Designing a minibinder against a LytR family transcriptional regulator

An arginine projects from a helix of the target, a LytR family transcriptional regulator from Bacteroidota, placing a positive charge near a strand that carries tyrosine and leucine side chains. The starting design, a three-helix minibinder of 90 residues, lays its first helix across this surface. None of these binders has been made or tested, so every structure and binding effect is a prediction.

Target sequence: MYRAIIVDDEKGGREHLATILKEFFDIEIKAHAANAKEAITAIEEHQPDLLFLDIEMPGENGFDLLEKLENINFDVIFTTAYDHYAIKAIKYSALDYLLKPIDADELEAAINRFKSKIRNQELTNNKLKTLLNNLSSGSNGQEQKIVIHDGEGLNFIKIKDIIRFHSEGSYTDVHVVGQDKHFVTSKQIGEYEEMLLNEQFYRIHRSYYINLRHVKKYVRGDGGYVIMSDGSKLEVSRRKKAEFIQLLSQ

Starting binder sequence: MSPEEELKRSVLKAALAAYFDMRSYLETHAAELGGEAAVKINGAIERLKDGMIEVLKVEDPYEYARKEVELMAKTSAELGEVIEEWKKSQ

Computed backbone of the complex, before any changes:
Amino acid sequence: MYRAIIVDDEKGGREHLATILKEFFDIEIKAHAANAKEAITAIEEHQPDLLFLDIEMPGENGFDLLEKLENINFDVIFTTAYDHYAIKAIKYSALDYLLKPIDADELEAAINRFKSKIRNQELTNNKLKTLLNNLSSGSNGQEQKIVIHDGEGLNFIKIKDIIRFHSEGSYTDVHVVGQDKHFVTSKQIGEYEEMLLNEQFYRIHRSYYINLRHVKKYVRGDGGYVIMSDGSKLEVSRRKKAEFIQLLSQ
Amino acid sequence: MSPEEELKRSVLKAALAAYFDMRSYLETHAAELGGEAAVKINGAIERLKDGMIEVLKVEDPYEYARKEVELMAKTSAELGEVIEEWKKSQ
Repeated sequence: MYRAIIVDDEKGGREHLATILKEFFDIEIKAHAANAKEAITAIEEHQPDLLFLDIEMPGENGFDLLEKLENINFDVIFTTAYDHYAIKAIKYSALDYLLKPIDADELEAAINRFKSKIRNQELTNNKLKTLLNNLSSGSNGQEQKIVIHDGEGLNFIKIKDIIRFHSEGSYTDVHVVGQDKHFVTSKQIGEYEEMLLNEQFYRIHRSYYINLRHVKKYVRGDGGYVIMSDGSKLEVSRRKKAEFIQLLSQ
Repeated sequence: MSPEEELKRSVLKAALAAYFDMRSYLETHAAELGGEAAVKINGAIERLKDGMIEVLKVEDPYEYARKEVELMAKTSAELGEVIEEWKKSQ
């Protein structure tokens, strides 16, 4: 039996969803909430497994609600009448996103996705924390993380622990402190460059994007090479040499 | 709601469902799939995500629908091929 809470400022929306949910004998609706304050109280009281959360609410929207919560031990299915939130939800890896009006087949599919993830509950909490971190502009003074999608799942890696990125054609290798094996991702190295613009990383070569905090030594030559904290030796392209040396002298 | 707006909305619902189905599949089967298959599937899903973001910029509802359906079909076929090859390697 899974405990659910429905959060939506419109009574008709809550009642419509509740009517469809009656067809699911393993879902129990513990509470309805019309706003963020009621939702927080209901979450604390009922300890839900699943939250159906309307994005567009007066005052604090659904994303603002999630940002206020200290512990998120439940999965979130966003609901909304508005298609423009789809980009934000997709970009920040929301668990699920349903456009109103929601029919029984759409809800069944979302619930089946929720049930499939119960076998991986630790990953679900990490995804919600990643969503909240992405929604919070500037994790001020906190150790920021990025999500690395590899073949085994989602990896939440502290930016300071990333040693380097290495381009392997269509794939990018991510080398991390304390990991014997690197992570392999399909995201291209340039995308990480955009994500980490202000994080003391530098592109020394078309194949190498490195964390300057992990540079141990620069060895002179035509372009020279760096020795990283993991012992790797990485060639510096001739075009990048002058700027790179300036960065190291600071 | 106009027929054009209804078409766009229906296609967007299908695209979102497909994207979340594919992500759920990867997340629940990643350990079983192993390294190379899971990376290929993740890549296809990420390309679908990036494509959906770009196709949402298309103003004409019929052109939006055509492009979005094409993108979903291409991604679904790609995932099917990867999974089939993975099964053969077992």

At the outset, the binder's Phe20 rests among the target's Leu95, Asp96, Tyr97 and that arginine, Arg113. Each mutant makes three substitutions in the best design so far, and they carry forward only if the mutant improves on it.

What does Pro3→Lys + Val39→Glu + Arg66→Ile do to the starting design? It is predicted to weaken binding. Of the replaced residues, only Val39 has a steady contact, with the target's Tyr171. Glutamate may suit that aromatic neighbor less well, but the mutant cannot be placed reliably on the target, so the cause is uncertain.

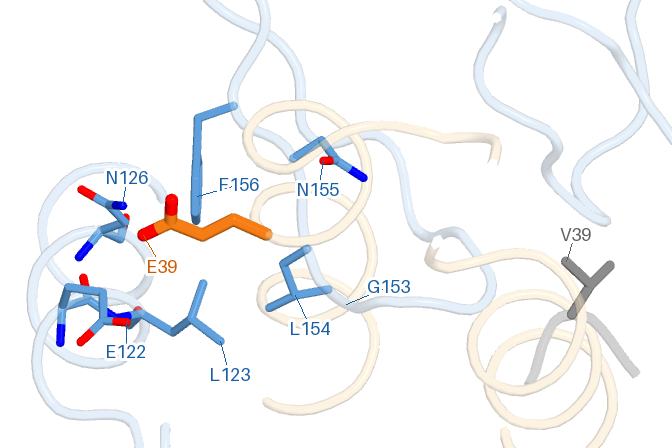
Val39→Glu is overlaid on the earlier pose near target Leu123, Leu154 and Phe156, with the old side chain gray, the new one orange and target residues blue. Throughout, dashed lines are the polar contacts of just the one model drawn; the description keeps to bonds found in a majority of the models.

How does Leu12→Tyr + Ala17→Arg + Arg23→Glu fare? Weaker binding is predicted, with no dependable pose. The binder's Leu12 originally lies against target Asp83 and Leu99, and its Arg23 hydrogen-bonds to the backbone of target Ala94. Glutamate cannot donate that bond, and an arginine at 17 could repel the target's nearby Arg113.

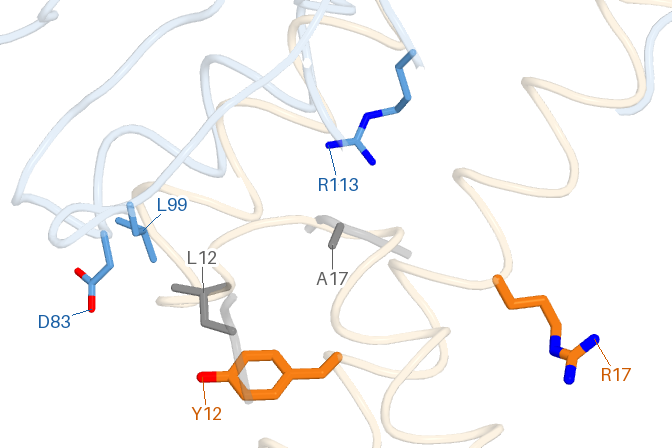
Leu12→Tyr + Ala17→Arg is laid onto the earlier pose beside target Asp83, Leu99 and Arg113.

What follows from Arg9→Glu + Phe20→Arg + Thr28→Tyr? This set is predicted to weaken binding. It removes the binder arginine that bonds to the target backbone at Ala81 and Lys100, enlarges the residue touching target Ser116, and puts a positive charge beside target Arg113. Any of these could hurt, though the new contacts are unresolved.

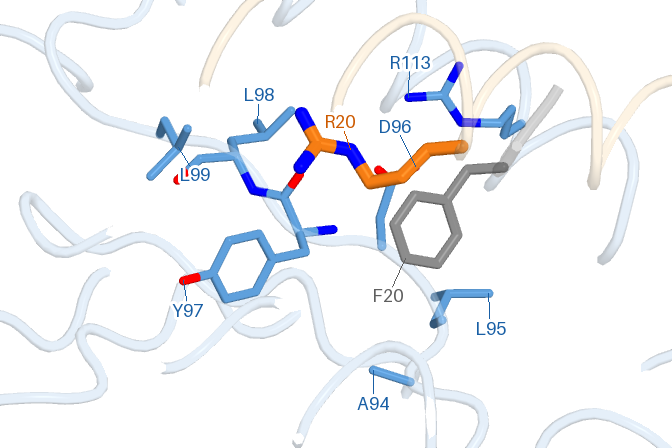
Phe20→Arg appears on the earlier pose among target Leu95, Asp96, Tyr97 and Arg113.

And Tyr19→Ile + Phe20→Trp + Ser24→Asp? Binding is expected to weaken. In the starting design, Tyr19 leans on the target's Ile90 and Ser24 on its Arg113. Isoleucine has less reach than tyrosine, and tryptophan may be too bulky for the phenylalanine's place, but without a trustworthy pose these remain guesses.

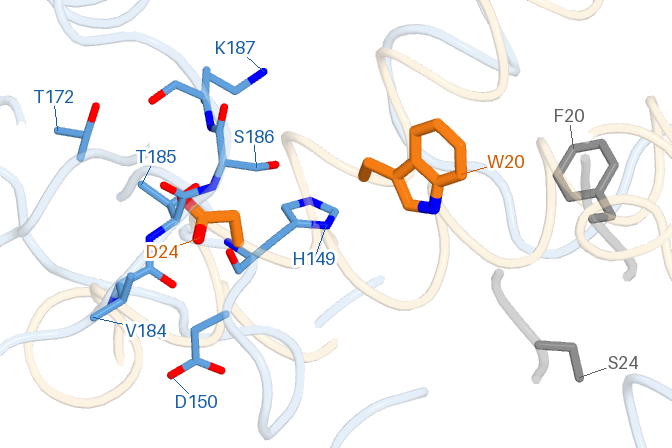
Phe20→Trp + Ser24→Asp is superimposed on the earlier pose, with target His149, Asp150, Thr172 and Lys187 drawn.

What is the effect of Glu27→Met + Asp60→Asn + Arg66→Ile? The prediction is that binding weakens, and the binder's placement becomes uncertain. Its Glu27 only grazes target Lys117 and Asn120, and the other two positions have no steady partner on the target. The contacts do not explain this result.

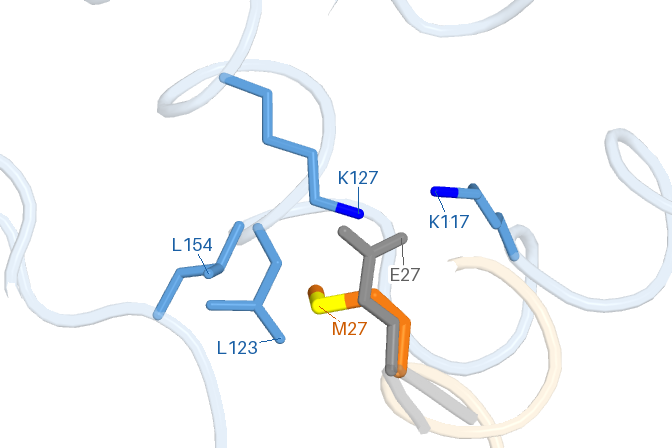
Glu27→Met is set on the earlier pose with target Lys117, Leu123 and Lys127.

How does the binder take Phe20→Tyr + Asp21→Leu + Asp50→Glu? Together they are predicted to weaken binding. Leucine cannot keep the salt bridge from binder Asp21 to target Arg113, and tyrosine brings a hydroxyl that may be costly to bury. Binder Asp50 has no steady contact to lose. No reliable pose is available to check either explanation.

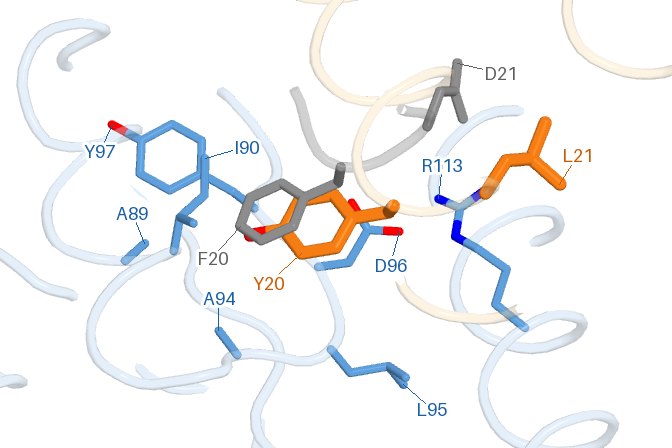
Phe20→Tyr + Asp21→Leu is shown with target Leu95, Asp96, Tyr97 and Arg113.

What about Phe20→Leu + Arg23→Lys + Val39→Met? Predicted binding weakens, and the new contacts cannot be assigned. Each substitution keeps its chemical class, which suggests that shape matters too. Leucine lacks a flat ring to set against target Tyr97, and lysine may not reproduce arginine's bond to the target backbone at Ala94.

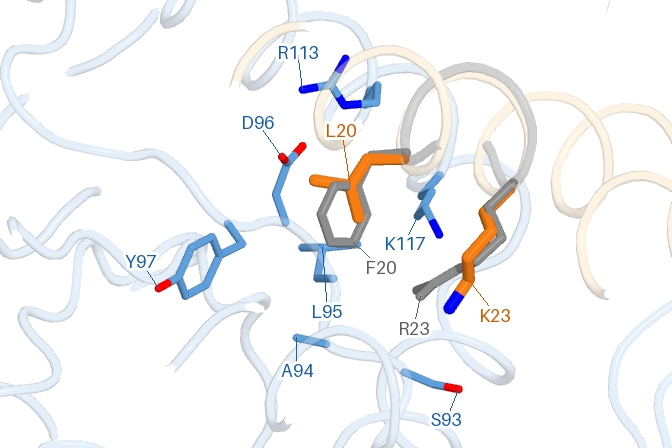
Phe20→Leu + Arg23→Lys is overlaid on the earlier pose near target Ala94, Leu95, Tyr97 and Arg113.

Where does Phe20→Ile + Arg23→Glu + Glu27→Asp lead? It leads to weaker computed binding and an unsettled pose. The binder gives up both its central ring and the hydrogen-bond donor at 23. The new glutamate might also be repelled by the target's Asp96 and nearby backbone oxygens.

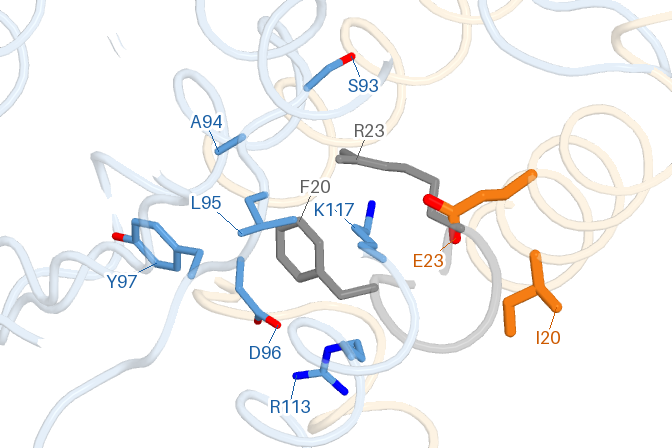
Phe20→Ile + Arg23→Glu sits on the earlier pose beside target Ala94, Asp96, Tyr97 and Arg113.

What happens with Lys13→Tyr + Phe20→Asp + Glu27→Lys? This mutant is predicted to weaken binding. The binder's Lys13 normally lies along target Leu99, bonds to the backbone of target Pro101 and pairs with target Glu106. Tyrosine lacks the charge for that pairing, and aspartate at 20 offers little nonpolar surface. Both are plausible costs, although the mutant's position is unclear.

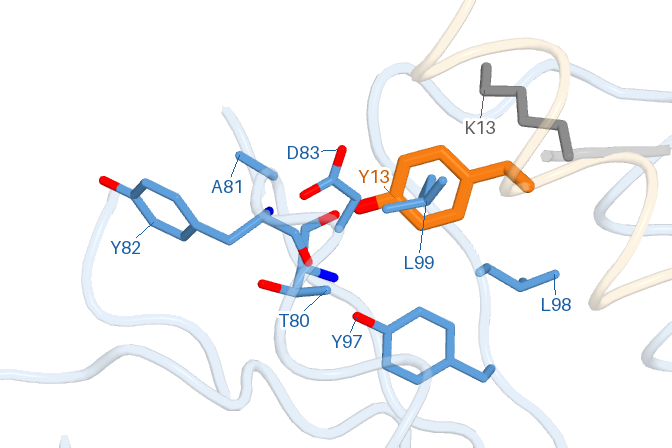
Lys13→Tyr is laid onto the earlier pose with target Asp83, Tyr97 and Leu99.

How does Phe20→Leu + Glu27→Tyr + Asn42→Ser compare? Modelled binding weakens, with no firm placement. Binder Glu27 and Asn42 have little or no contact beforehand, so suspicion falls on the loss of the ring between target Tyr97 and Arg113. Leucine at 20 has now fared poorly with two different sets of companions.

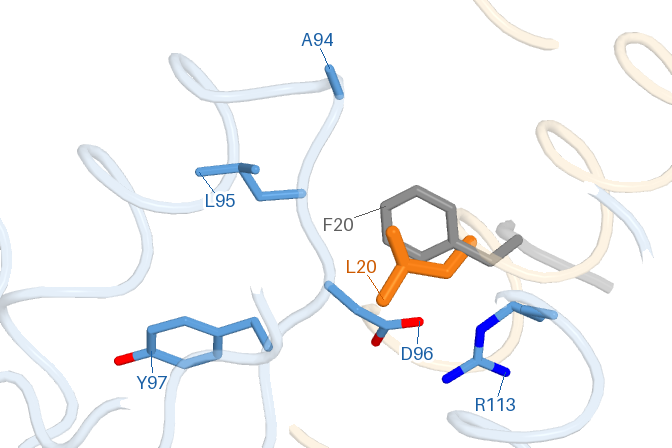
Phe20→Leu is shown among target Leu95, Asp96, Tyr97 and Arg113.

What comes of Leu12→Gln + Lys13→Leu + Ser24→Ala? These substitutions are expected to weaken binding, so the starting design stays the best design so far. The pose is doubtful, but leucine cannot form a salt bridge with target Glu106, and polar glutamine may be a poorer neighbor for target Leu99.

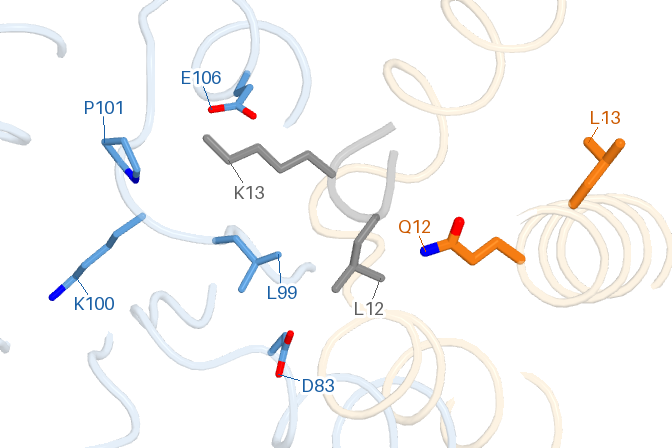
Leu12→Gln + Lys13→Leu is superimposed on the earlier pose near target Asp83, Leu99, Pro101 and Glu106.

How does Thr28→Glu + Val39→Glu + Gly43→Glu fare? It is predicted to strengthen binding greatly, and all three substitutions carry forward. Binder residue 28 trades its touch on target Ser116 for a salt bridge with target Arg119. Residue 39 leaves target Tyr171, and neither it nor Glu43 has a steady contact.

The binder also shifts: its Arg23 gains a bond to the backbone of target Leu95, its Ala31 meets target Asn120, and its Lys49 meets target Lys91. The gain may come from this broader seating, but no single substitution can be credited. Val39→Glu also appears in the first mutant, so it does not decide the outcome alone.

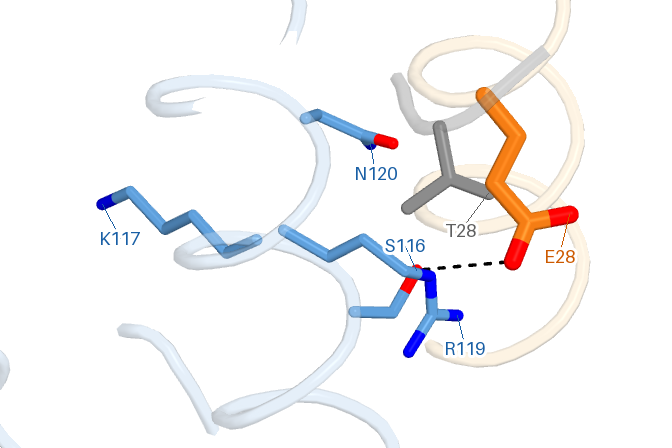
Thr28→Glu is shown with target Ser116, Lys117, Arg119 and Asn120.

What does Glu28→Thr + Tyr64→Phe + Val69→Lys do to that design? Binding is predicted to strengthen further, making this the best design so far. The restored threonine gives up the salt bridge and hydrogen-bonds to target Ser116 and Asn120, so a short hydroxyl side chain seems to suit the shifted pose. The bridge is evidently dispensable. Phe64 and Lys69, on the binder's third helix, have no steady target contact but could contribute indirectly.

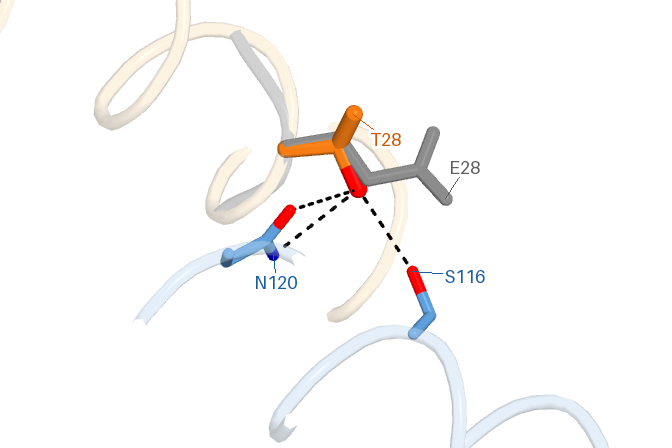
Glu28→Thr appears beside target Ser116 and Asn120, with the old binder laid onto the new pose.

What about Arg9→Lys + Ala17→Leu + Leu56→His? The combination is predicted to weaken binding. Where Arg9 bonds to the target backbone at Ala81 and Lys100, lysine merely brushes target Leu99 and Lys100, perhaps because it lacks arginine's broad spread of donors. Leu17, like the alanine, only skims target Arg113, and His56 keeps target Ile87 but loses Ala86. The binder's Leu16 picks up that alanine, while its Lys13 loses the bond to target Pro101 and its Ile53 leaves target Ile90.

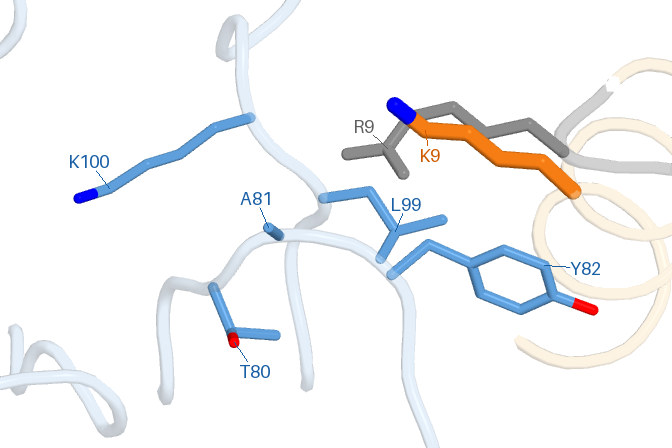
Arg9→Lys is shown with target Ala81, Leu99 and Lys100.

What is the effect of Ala31→Met + Glu32→Arg + Gly35→Arg? Computed binding weakens. Beforehand, binder Ala31 and Glu32 rest against target Asn120 and Leu123 respectively, and both hydrogen-bond through their backbones to target Lys127. Met31 keeps its neighbor and adds target Thr124, but both bonds vanish. Arg32 scarcely reaches the lysine, and Arg35 has no steady contact. Added positive charge near target Lys127 may be to blame.

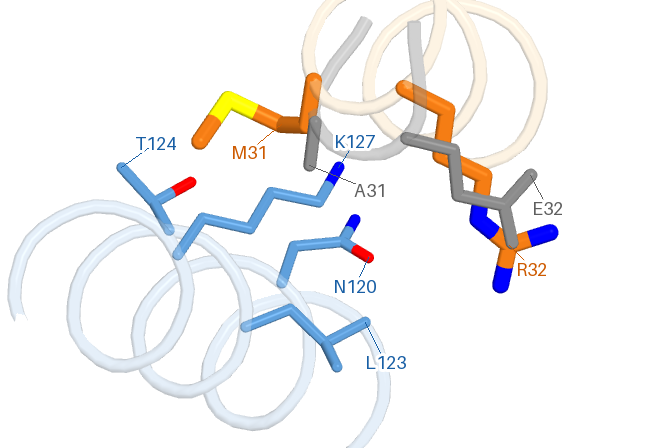
Ala31→Met + Glu32→Arg is drawn with target Asn120, Leu123, Thr124 and Lys127.

How does the binder take Phe20→His + Asp21→Glu + Glu27→Ile? Binding is predicted to weaken sharply. His20 hydrogen-bonds to the target backbone at Leu95 and Tyr97, Glu21 keeps the salt bridge with target Arg113, and residue 27 stays marginal. However, the phenylalanine's packing against target Leu95 and Tyr97 is gone, the pose shifts, and binder Arg23 loses both its backbone bonds. The new polar contacts apparently do not repay those losses.

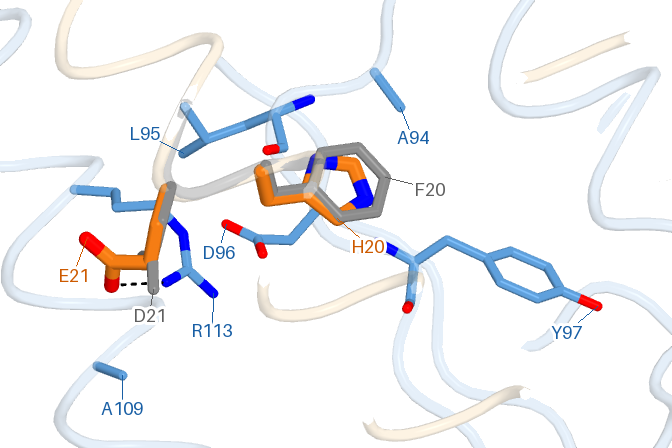
Phe20→His + Asp21→Glu appears with target Leu95, Asp96, Tyr97 and Arg113, the old binder laid onto the new pose.

What follows from Leu16→Asn + Arg23→His + Ala31→Val? This is predicted to weaken binding by a wide margin. Asn16 hardly reaches target Tyr97, which leucine presses against, and the shorter His23 loses the bonds to target Ala94 and Leu95. Val31 preserves alanine's contacts and adds target Leu123, and binder Lys13 gains packing against target Glu106, so positions 16 and 23 are the likelier causes.

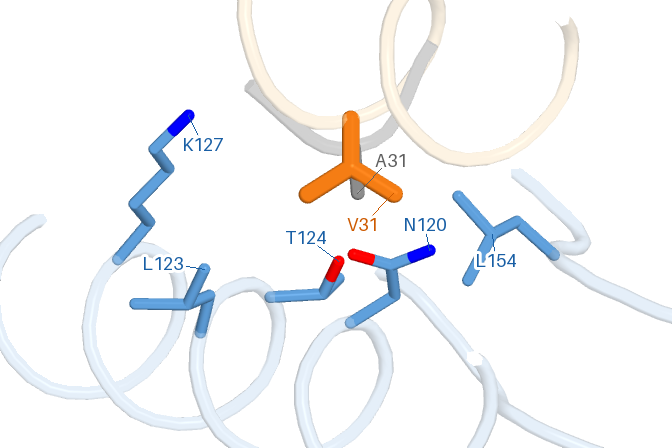
Ala31→Val is shown beside target Asn120, Leu123, Thr124 and Lys127.

Which design comes out best overall? It is the one produced by Glu28→Thr + Tyr64→Phe + Val69→Lys, with far stronger predicted binding than the start and a confidently modelled interface. Its net changes are Val39→Glu + Gly43→Glu + Tyr64→Phe + Val69→Lys. None of these residues steadily touches the target, so they may act through the binder's shape or seating.

Final binder sequence: MSPEEELKRSVLKAALAAYFDMRSYLETHAAELGGEAAEKINEAIERLKDGMIEVLKVEDPYEFARKEKELMAKTSAELGEVIEEWKKSQ

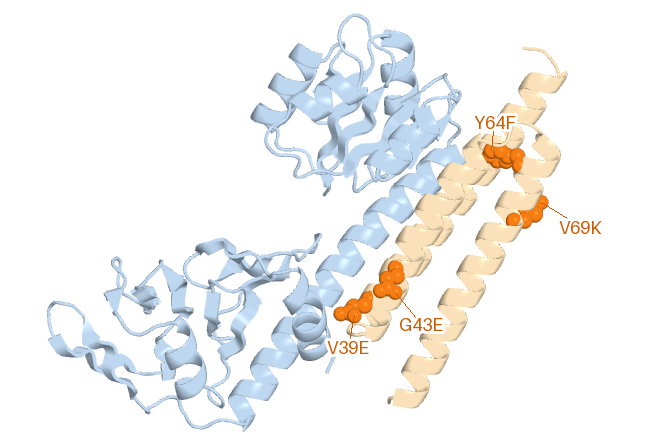
The whole final complex shows the target in pale blue and the binder in pale orange, with side chains that differ from the start as orange spheres.

What, then, does this target want from a binder? Since no substitution is tried alone, the preferences are inferred. The predictions favor a first helix with phenylalanine at 20 and leucines at 12 and 16, covering the target strand from Leu95 to Leu99. Around them, they favor arginines at 9 and 23 to bond with the target backbone, lysine at 13 for target Glu106, and an acid at 21 for target Arg113.

Farther along, the favored design has threonine at 28 for target Ser116 and Asn120, and Ala31 and Glu32 offering their backbones to target Lys127. The binder's Tyr19, Lys49, Met52, Ile53 and Leu56 supply mostly nonpolar contact around target Ile87 and Ile90. The predictions argue against replacing the ring at 20, shortening either arginine, making the leucines polar, breaking the salt bridges at 13 and 21, or adding positive charge near target Lys127.